Antibody variants against a bacterial PIN domain protein

A tryptophan sits on a helix of our target, a bacterial PIN domain-containing protein, in a surface patch that mixes hydrophobic, acidic and basic side chains. The binder is an antibody Fv, made of heavy-chain and light-chain variable domains.

Target sequence: MKFLLDTQAFLWFVLNDRLLSQVACDLIVDPLNDILLSPASYWEIAIKVSIGKYQIPGNFETWMEHQIQVNELEILPIKVAHAAAIVTLPFHHKDPFDRLLVAQALTEKIPIVSVDAVLDNYAVTRDW

Starting antibody: VH: EVTLKESGPALVKPTQTLTLTCTFSGFSLSAEGGDAGWIRQPPGKALEWLANIYWNDDKYYNPSLKNRLTISKDTSKNQVVLTMTNMDPVDTATYYCARLDSRVMDVWGQGTMVTVSS VL: DIQMTQSPSSLSASVGDRVTITCLASEDIDFELAWYQQKPGKAPKLLIYAANTLESGVPSRFSGSGSGTDYTLTISSLQPEDFATYYCQQFDRTTLTFGGGTKVEIK

Modelled complex:
Amino acid sequence: MKFLLDTQAFLWFVLNDRLLSQVACDLIVDPLNDILLSPASYWEIAIKVSIGKYQIPGNFETWMEHQIQVNELEILPIKVAHAAAIVTLPFHHKDPFDRLLVAQALTEKIPIVSVDAVLDNYAVTRDW
Amino acid sequence: EVTLKESGPALVKPTQTLTLTCTFSGFSLSAEGGDAGWIRQPPGKALEWLANIYWNDDKYYNPSLKNRLTISKDTSKNQVVLTMTNMDPVDTATYYCARLDSRVMDVWGQGTMVTVSS
Amino acid sequence: DIQMTQSPSSLSASVGDRVTITCLASEDIDFELAWYQQKPGKAPKLLIYAANTLESGVPSRFSGSGSGTDYTLTISSLQPEDFATYYCQQFDRTTLTFGGGTKVEIK
């Protein structure tokens, strides 16, 4: 099955953070699942690194490409249809990164791996 | 079962250096995830974080106290040690050690009261 | 560093009441928030981590919610043993900060 990671789930996974739920960990490591990462997530991380909120080892591009490769993540590109879905998306979230992730998950009809229970207010499946 | 016990002097004079020891039981500080921290609480006041030490020996300190604090561990004794220089009566508090699990304090010691007085 | 503003500083409530405690971070902390309970004369006890996940053995009447900068601890039906001071704590940065605490008194 296909699953979209939210940004925090991605970070907790690649950093081996025990805050990642057992359900999320089991889904991500299962070789039968295709685990998707949105460009919105690494864009958000890059912004937070640039303003000093996050620290990552060494060069951001090298680190990010490495994490995508070693964890066998598939990139879910941002399509016009994803952006269009935001236009009518209810404002349960205000953060533009979260709104785009929800829009992608809804449009592609795939579950999202996320700790954020506010996602349950959309017609998206959330795994945690 | 993991338990932590703080030990050190109950009374310290102003300007002296405080040394506190936290002894772990039921868990090894040399294992991955052997992370610890120190927190204090003045009587009737809020909790104040002091320092963390991680299994890889990374150390982080409260910025307002950074120049007065040193945290270390002795894995052979399964202990974490905090030193705090130039003690002042305002540093009178209960001092707690805690085990960290992903920066969250999941197991706390009982605390040790330290009074700074002439 | 991140400032944590906790409100109210104290409250009184009756057994069975729904109690809500809020914690406001000065910056987005992305669910990296914990809640602790401290009873008089005792060490703090972890209740909730990752903003909304109950620690093992914590009664289900406790719940956490929120995102971004705004987080809430809820006690759905207050019990006599819930008399305590509650602290939030962010762990989004390598330097940790606690909220100022909320004292809950039961009549």

All structures and outcomes here come from computation, not experiment. Residues are numbered sequentially along each chain rather than by an antibody scheme. Each variant is built on the best design so far, the baseline, and compared with it.

Relative to the starting antibody, changing heavy-chain valine 104 to leucine and light-chain asparagine 52 to serine makes a far better predicted binder. The start has no reliable binding pose. Now Leu104, in the CDR-H3 loop, rests against the target's Arg18 and Leu19, while Ser52 in CDR-L2 just grazes the target's Val115. Leucine's longer reach may help, but the credit cannot be divided between the substitutions. Both enter the baseline.

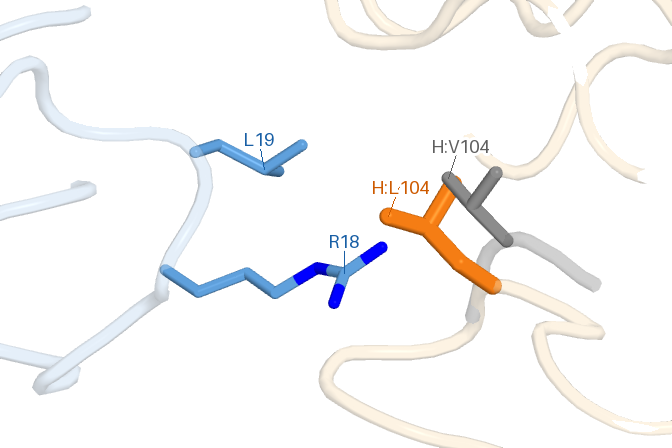
Heavy-chain valine 104 to leucine, with the old side chain in gray, the new one in orange and the target's Arg18 and Leu19 in blue. In every panel, a dashed line is a polar contact in that particular model; some don't hold up in repeat predictions, and the text doesn't count them.

The variant with heavy-chain aspartate 101 to tryptophan and light-chain aspartate 28 to glutamine is predicted to bind far less strongly. In the baseline, Asp101 in CDR-H3 forms a salt bridge with the target's Arg18, and Asp28 in CDR-L1 lies near the target's similarly charged Asp95. The variant has no dependable pose. Trading the bridge for a bulky ring may outweigh any relief from repulsion, and neither substitution is kept.

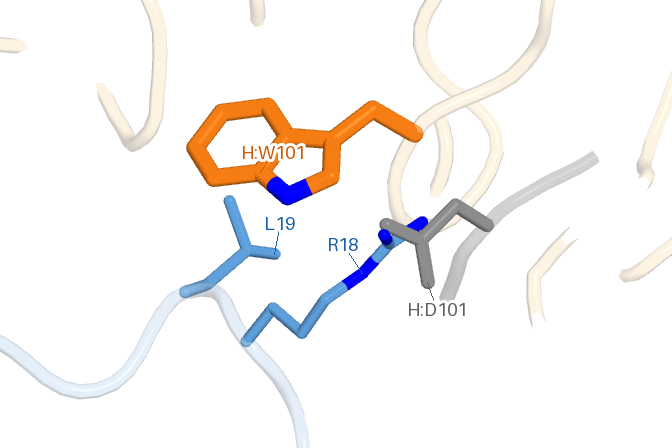
Heavy-chain aspartate 101 to tryptophan, beside the target's Arg18 and Leu19.

With light-chain aspartate 30 to threonine in place, modelled binding is weaker than for the baseline. Asp30 in CDR-L1 forms salt bridges with the target's Lys48 and Lys53, although it also sits near the negative Glu44. Threonine makes a hydrogen bond to the target's Gln8 instead, which apparently does not repay the lost charge pairing. The baseline stands.

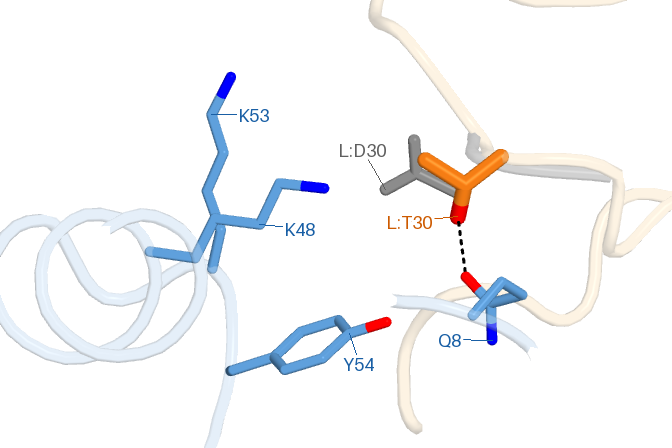
Light-chain aspartate 30 to threonine, with the target's Gln8, Lys48, Lys53 and Tyr54.

Due to light-chain aspartate 30 to isoleucine together with light-chain phenylalanine 91 to tyrosine, the predicted interaction is severely undermined. No convincing pose remains. Isoleucine cannot form the salt bridges of Asp30, and tyrosine adds a polar group where Phe91, in CDR-L3, meets the target's Leu19. Either could be responsible, and the pair is dropped.

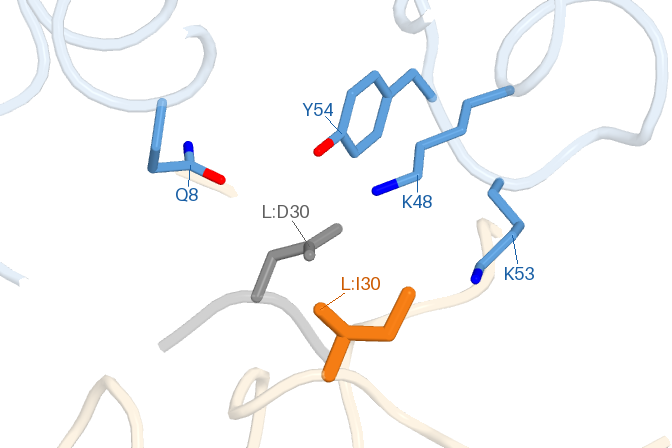
Light-chain aspartate 30 to isoleucine, with the target's Gln8, Lys48, Lys53 and Tyr54.

When light-chain phenylalanine 91 to tyrosine is introduced alone, computed binding declines sharply. One added hydroxyl is enough to leave the antibody without a settled pose. The ring's environment beside the target's Leu19 may be too tight or too hydrophobic for it. Phenylalanine stays, and the preceding variant therefore says little about isoleucine at light-chain position 30.

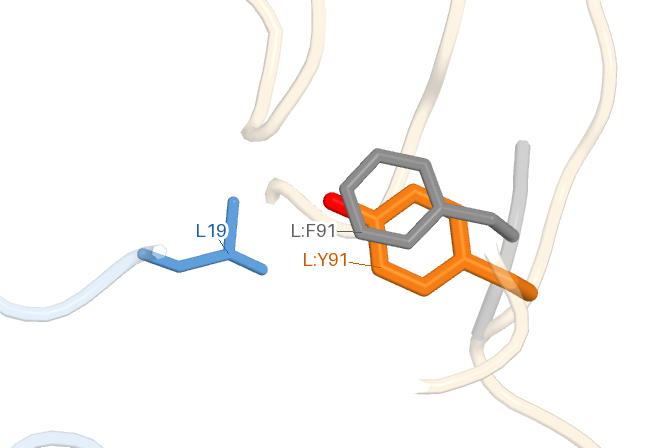
Light-chain phenylalanine 91 to tyrosine, next to the target's Leu19.

Relative to the baseline, light-chain phenylalanine 31 to glycine makes a far poorer predicted binder. Phe31 in CDR-L1 lies against the target's helical tryptophan, Trp12, and against Val115 and Asp116. With glycine, the antibody cannot be placed reliably. Removing the ring probably empties this contact and may loosen the loop as well, so Phe31 remains.

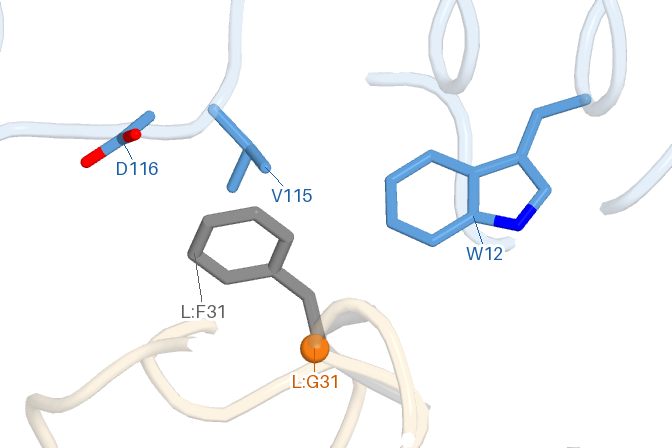
Light-chain phenylalanine 31 to glycine, overlaid on the baseline's pose, with the target's Trp12, Val115 and Asp116.

The light-chain isoleucine 29 to valine variant is expected to bind more strongly. Ile29 in CDR-L1 only brushes the target's Lys53, and valine makes no consistent target contact. Elsewhere, the backbone of light-chain Asp30 gains a hydrogen bond to the target's Gln8, while heavy-chain Leu104 loses touch with the target's Leu19. The benefit looks indirect, perhaps because a smaller side chain lets the loop settle differently. Val29 joins the baseline.

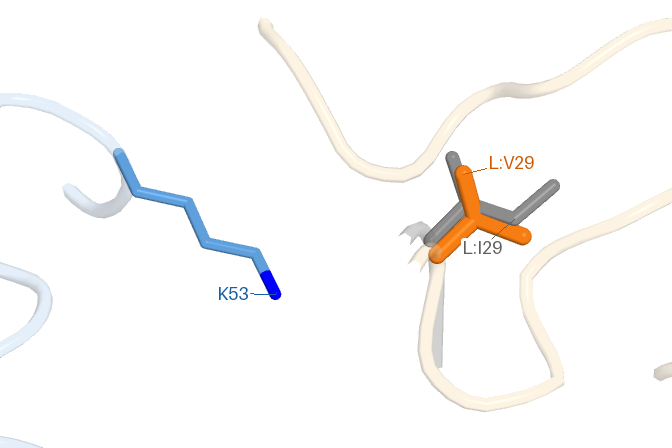
Light-chain isoleucine 29 to valine, with the target's Lys53.

With light-chain aspartate 30 to lysine in place, predicted binding is stronger than for the baseline. Aspartate pairs with the target's Lys48 and Lys53 at the price of sitting near Glu44. Lysine instead forms salt bridges with the target's Glu44, Asp95 and Asp98, and lies along Gln8 while keeping the backbone hydrogen bond. This position seems to reward charge pairing, which threonine cannot offer, with the acidic cluster as the better partner.

Other contacts shift too. Heavy-chain Tyr60, Asp101 and Leu104 gain close contact with the target's Gln55, Arg18 and Leu19, respectively. Heavy-chain Ser102 loses a hydrogen bond to the target's Asp17, and light-chain Arg93 parts from the target's Lys53, possibly easing repulsion. Lys30 is carried forward.

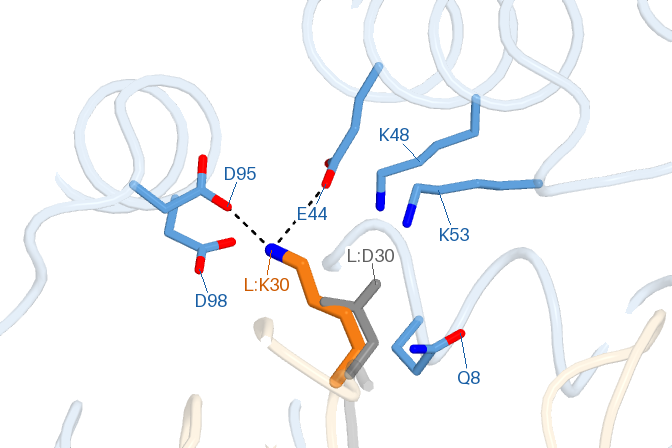
Light-chain aspartate 30 to lysine, among the target's Gln8, Glu44, Lys48, Lys53, Asp95 and Asp98.

Due to heavy-chain leucine 104 to isoleucine and light-chain serine 52 to tyrosine, the modelled interaction is greatly weakened. Ile104 loses the target's Leu19 and only skims Arg18, suggesting that a side chain branching near the backbone, as valine also does, fits poorly. Tyr52 makes fuller contact with the target's Val115. Heavy-chain Ser102 regains its hydrogen bond to the target's Asp17 and light-chain Glu32 meets the target's Gln8, but light-chain Lys30 loses its backbone bond to that glutamine. The blame cannot be assigned to one substitution, and neither is kept.

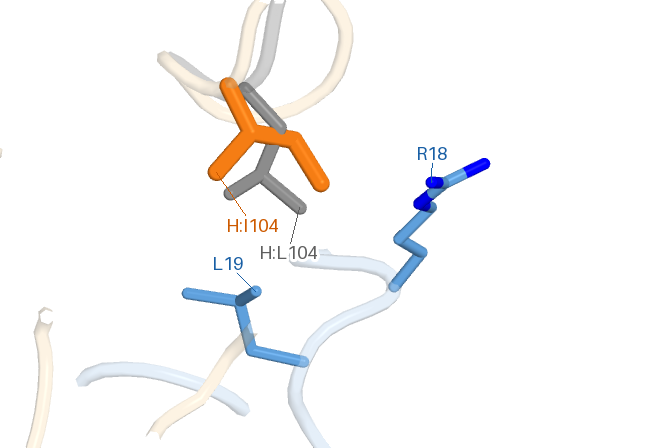
Heavy-chain leucine 104 to isoleucine, beside the target's Arg18 and Leu19.

When light-chain tyrosine 49 to aspartate is introduced, predicted binding falls steeply. Tyr49 is a framework residue, yet it presses against the target's Arg18 and Leu19. An aspartate near an arginine might seem attractive, but the variant has no trustworthy pose. The short acid probably cannot replace the ring's broad surface, and tyrosine stays.

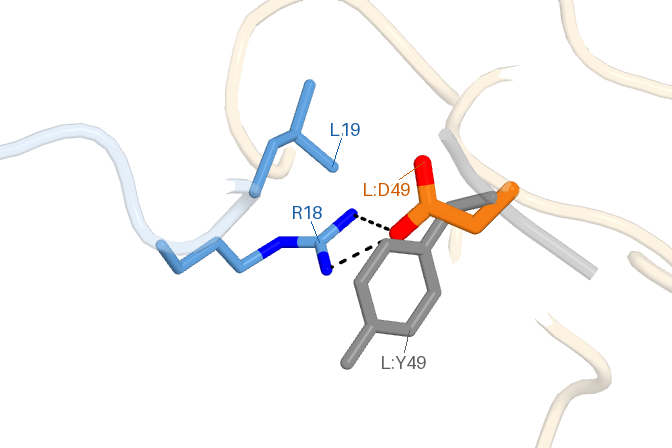
Light-chain tyrosine 49 to aspartate, beside the target's Arg18 and Leu19.

Relative to the baseline, light-chain lysine 30 to aspartate plus light-chain phenylalanine 31 to glycine makes a much poorer predicted binder. The pair removes both the lysine that reaches the target's acidic cluster and the ring that meets its Trp12, and the pose becomes uncertain. This agrees with the single substitutions at both positions, and the baseline is unchanged.

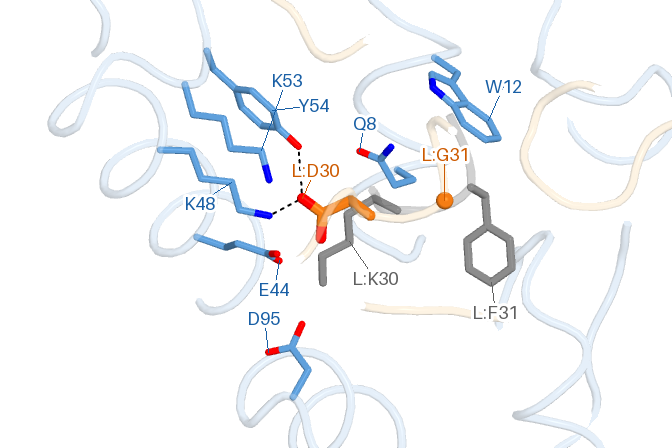
Light-chain lysine 30 to aspartate and phenylalanine 31 to glycine, with target residues including Trp12, Glu44, Lys48 and Asp95.

The variant with heavy-chain arginine 103 to histidine and light-chain glutamate 32 to phenylalanine is expected to bind far less strongly. Arg103 in CDR-H3 forms a salt bridge with the target's Asp17. Glu32 in CDR-L1, though close to that same acid, touches and hydrogen-bonds to the target's Trp12. Histidine is shorter and mostly neutral, and phenylalanine lacks glutamate's hydrogen-bonding oxygens, so either might explain why no clear pose emerges. Both are discarded.

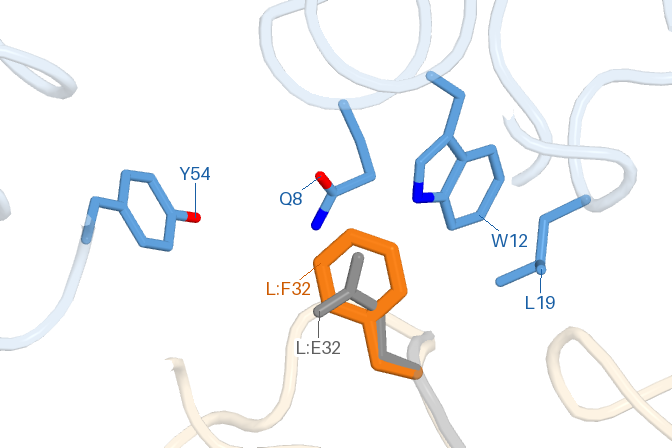
Light-chain glutamate 32 to phenylalanine, overlaid on the baseline's pose, with the target's Gln8, Trp12, Leu19 and Tyr54.

With heavy-chain aspartate 101 to methionine in place, computed binding is much weaker than for the baseline. Methionine still lies against the target's Arg18 but cannot form the salt bridge. Heavy-chain Tyr60 and Ser102 also lose their packing against the target's Gln55 and Asp17. Like the variant containing tryptophan here, this suggests that the negative charge matters more than contact alone. Asp101 is retained.

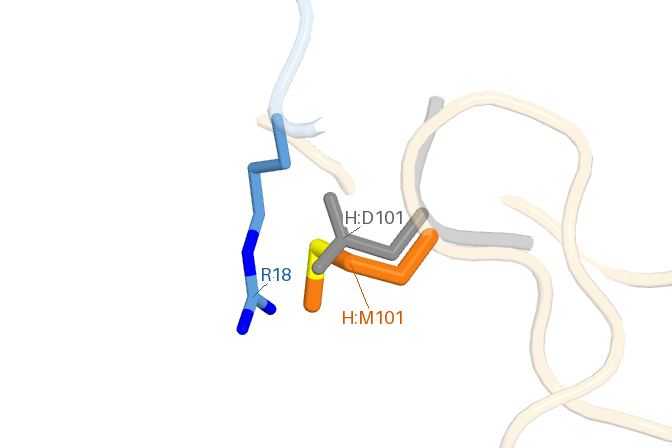
Heavy-chain aspartate 101 to methionine, next to the target's Arg18.

Due to heavy-chain leucine 104 to tyrosine and light-chain glutamate 32 to tyrosine, the predicted interaction is badly undermined. In the baseline, Leu104 fits against the target's Arg18 and Leu19, and Glu32 engages its Trp12. The variant lacks a credible pose. The larger rings may crowd either site, but their effects cannot be separated, and neither is adopted.

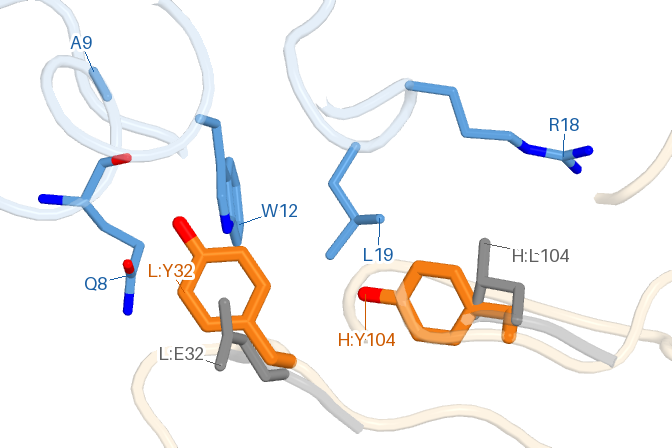
Light-chain glutamate 32 to tyrosine and heavy-chain leucine 104 to tyrosine, overlaid on the baseline's pose, with the target's Gln8, Ala9, Trp12, Arg18 and Leu19.

The best design overall combines heavy-chain valine 104 to leucine with three light-chain substitutions: isoleucine 29 to valine, aspartate 30 to lysine and asparagine 52 to serine. It is predicted to bind far better than the start, though confidence in its modelled interface is moderate.

Final antibody: VH: EVTLKESGPALVKPTQTLTLTCTFSGFSLSAEGGDAGWIRQPPGKALEWLANIYWNDDKYYNPSLKNRLTISKDTSKNQVVLTMTNMDPVDTATYYCARLDSRLMDVWGQGTMVTVSS VL: DIQMTQSPSSLSASVGDRVTITCLASEDVKFELAWYQQKPGKAPKLLIYAASTLESGVPSRFSGSGSGTDYTLTISSLQPEDFATYYCQQFDRTTLTFGGGTKVEIK

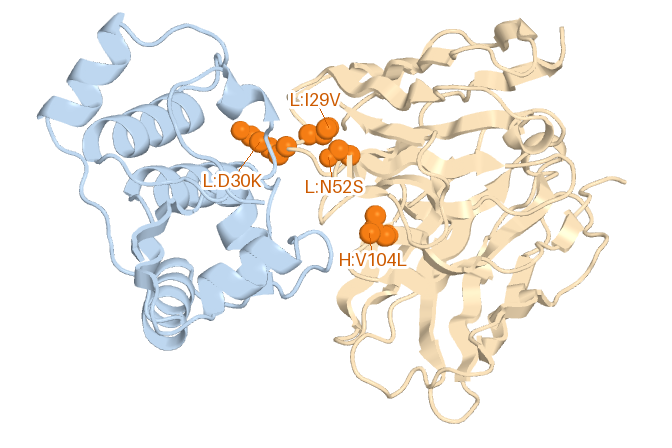
The whole final complex, with the target in pale blue, the antibody in pale orange and side chains that differ from the start as orange spheres.

Around the target's Asp17, Arg18 and Leu19, the predictions favor complementary charges backed by snug nonpolar contact. Heavy-chain Asp101 and Asp106 and light-chain Glu55 pair with the arginine, while heavy-chain Arg103 pairs with the aspartate. Heavy-chain Leu104 and the rings of light-chain Tyr49 and Phe91 cover the target's leucine.

On light-chain CDR-L1, they favor a compact valine at 29, a lysine at 30 to reach the target's Glu44, Asp95 and Asp98, and a phenylalanine at 31 against its Trp12. A hydrogen-bonding glutamate at 32 also looks worth keeping, though it is only ever replaced alongside another substitution. The predictions argue against swapping salt bridges for neutral contacts, stripping the rings from light-chain positions 31 and 49, and adding a hydroxyl to light-chain Phe91.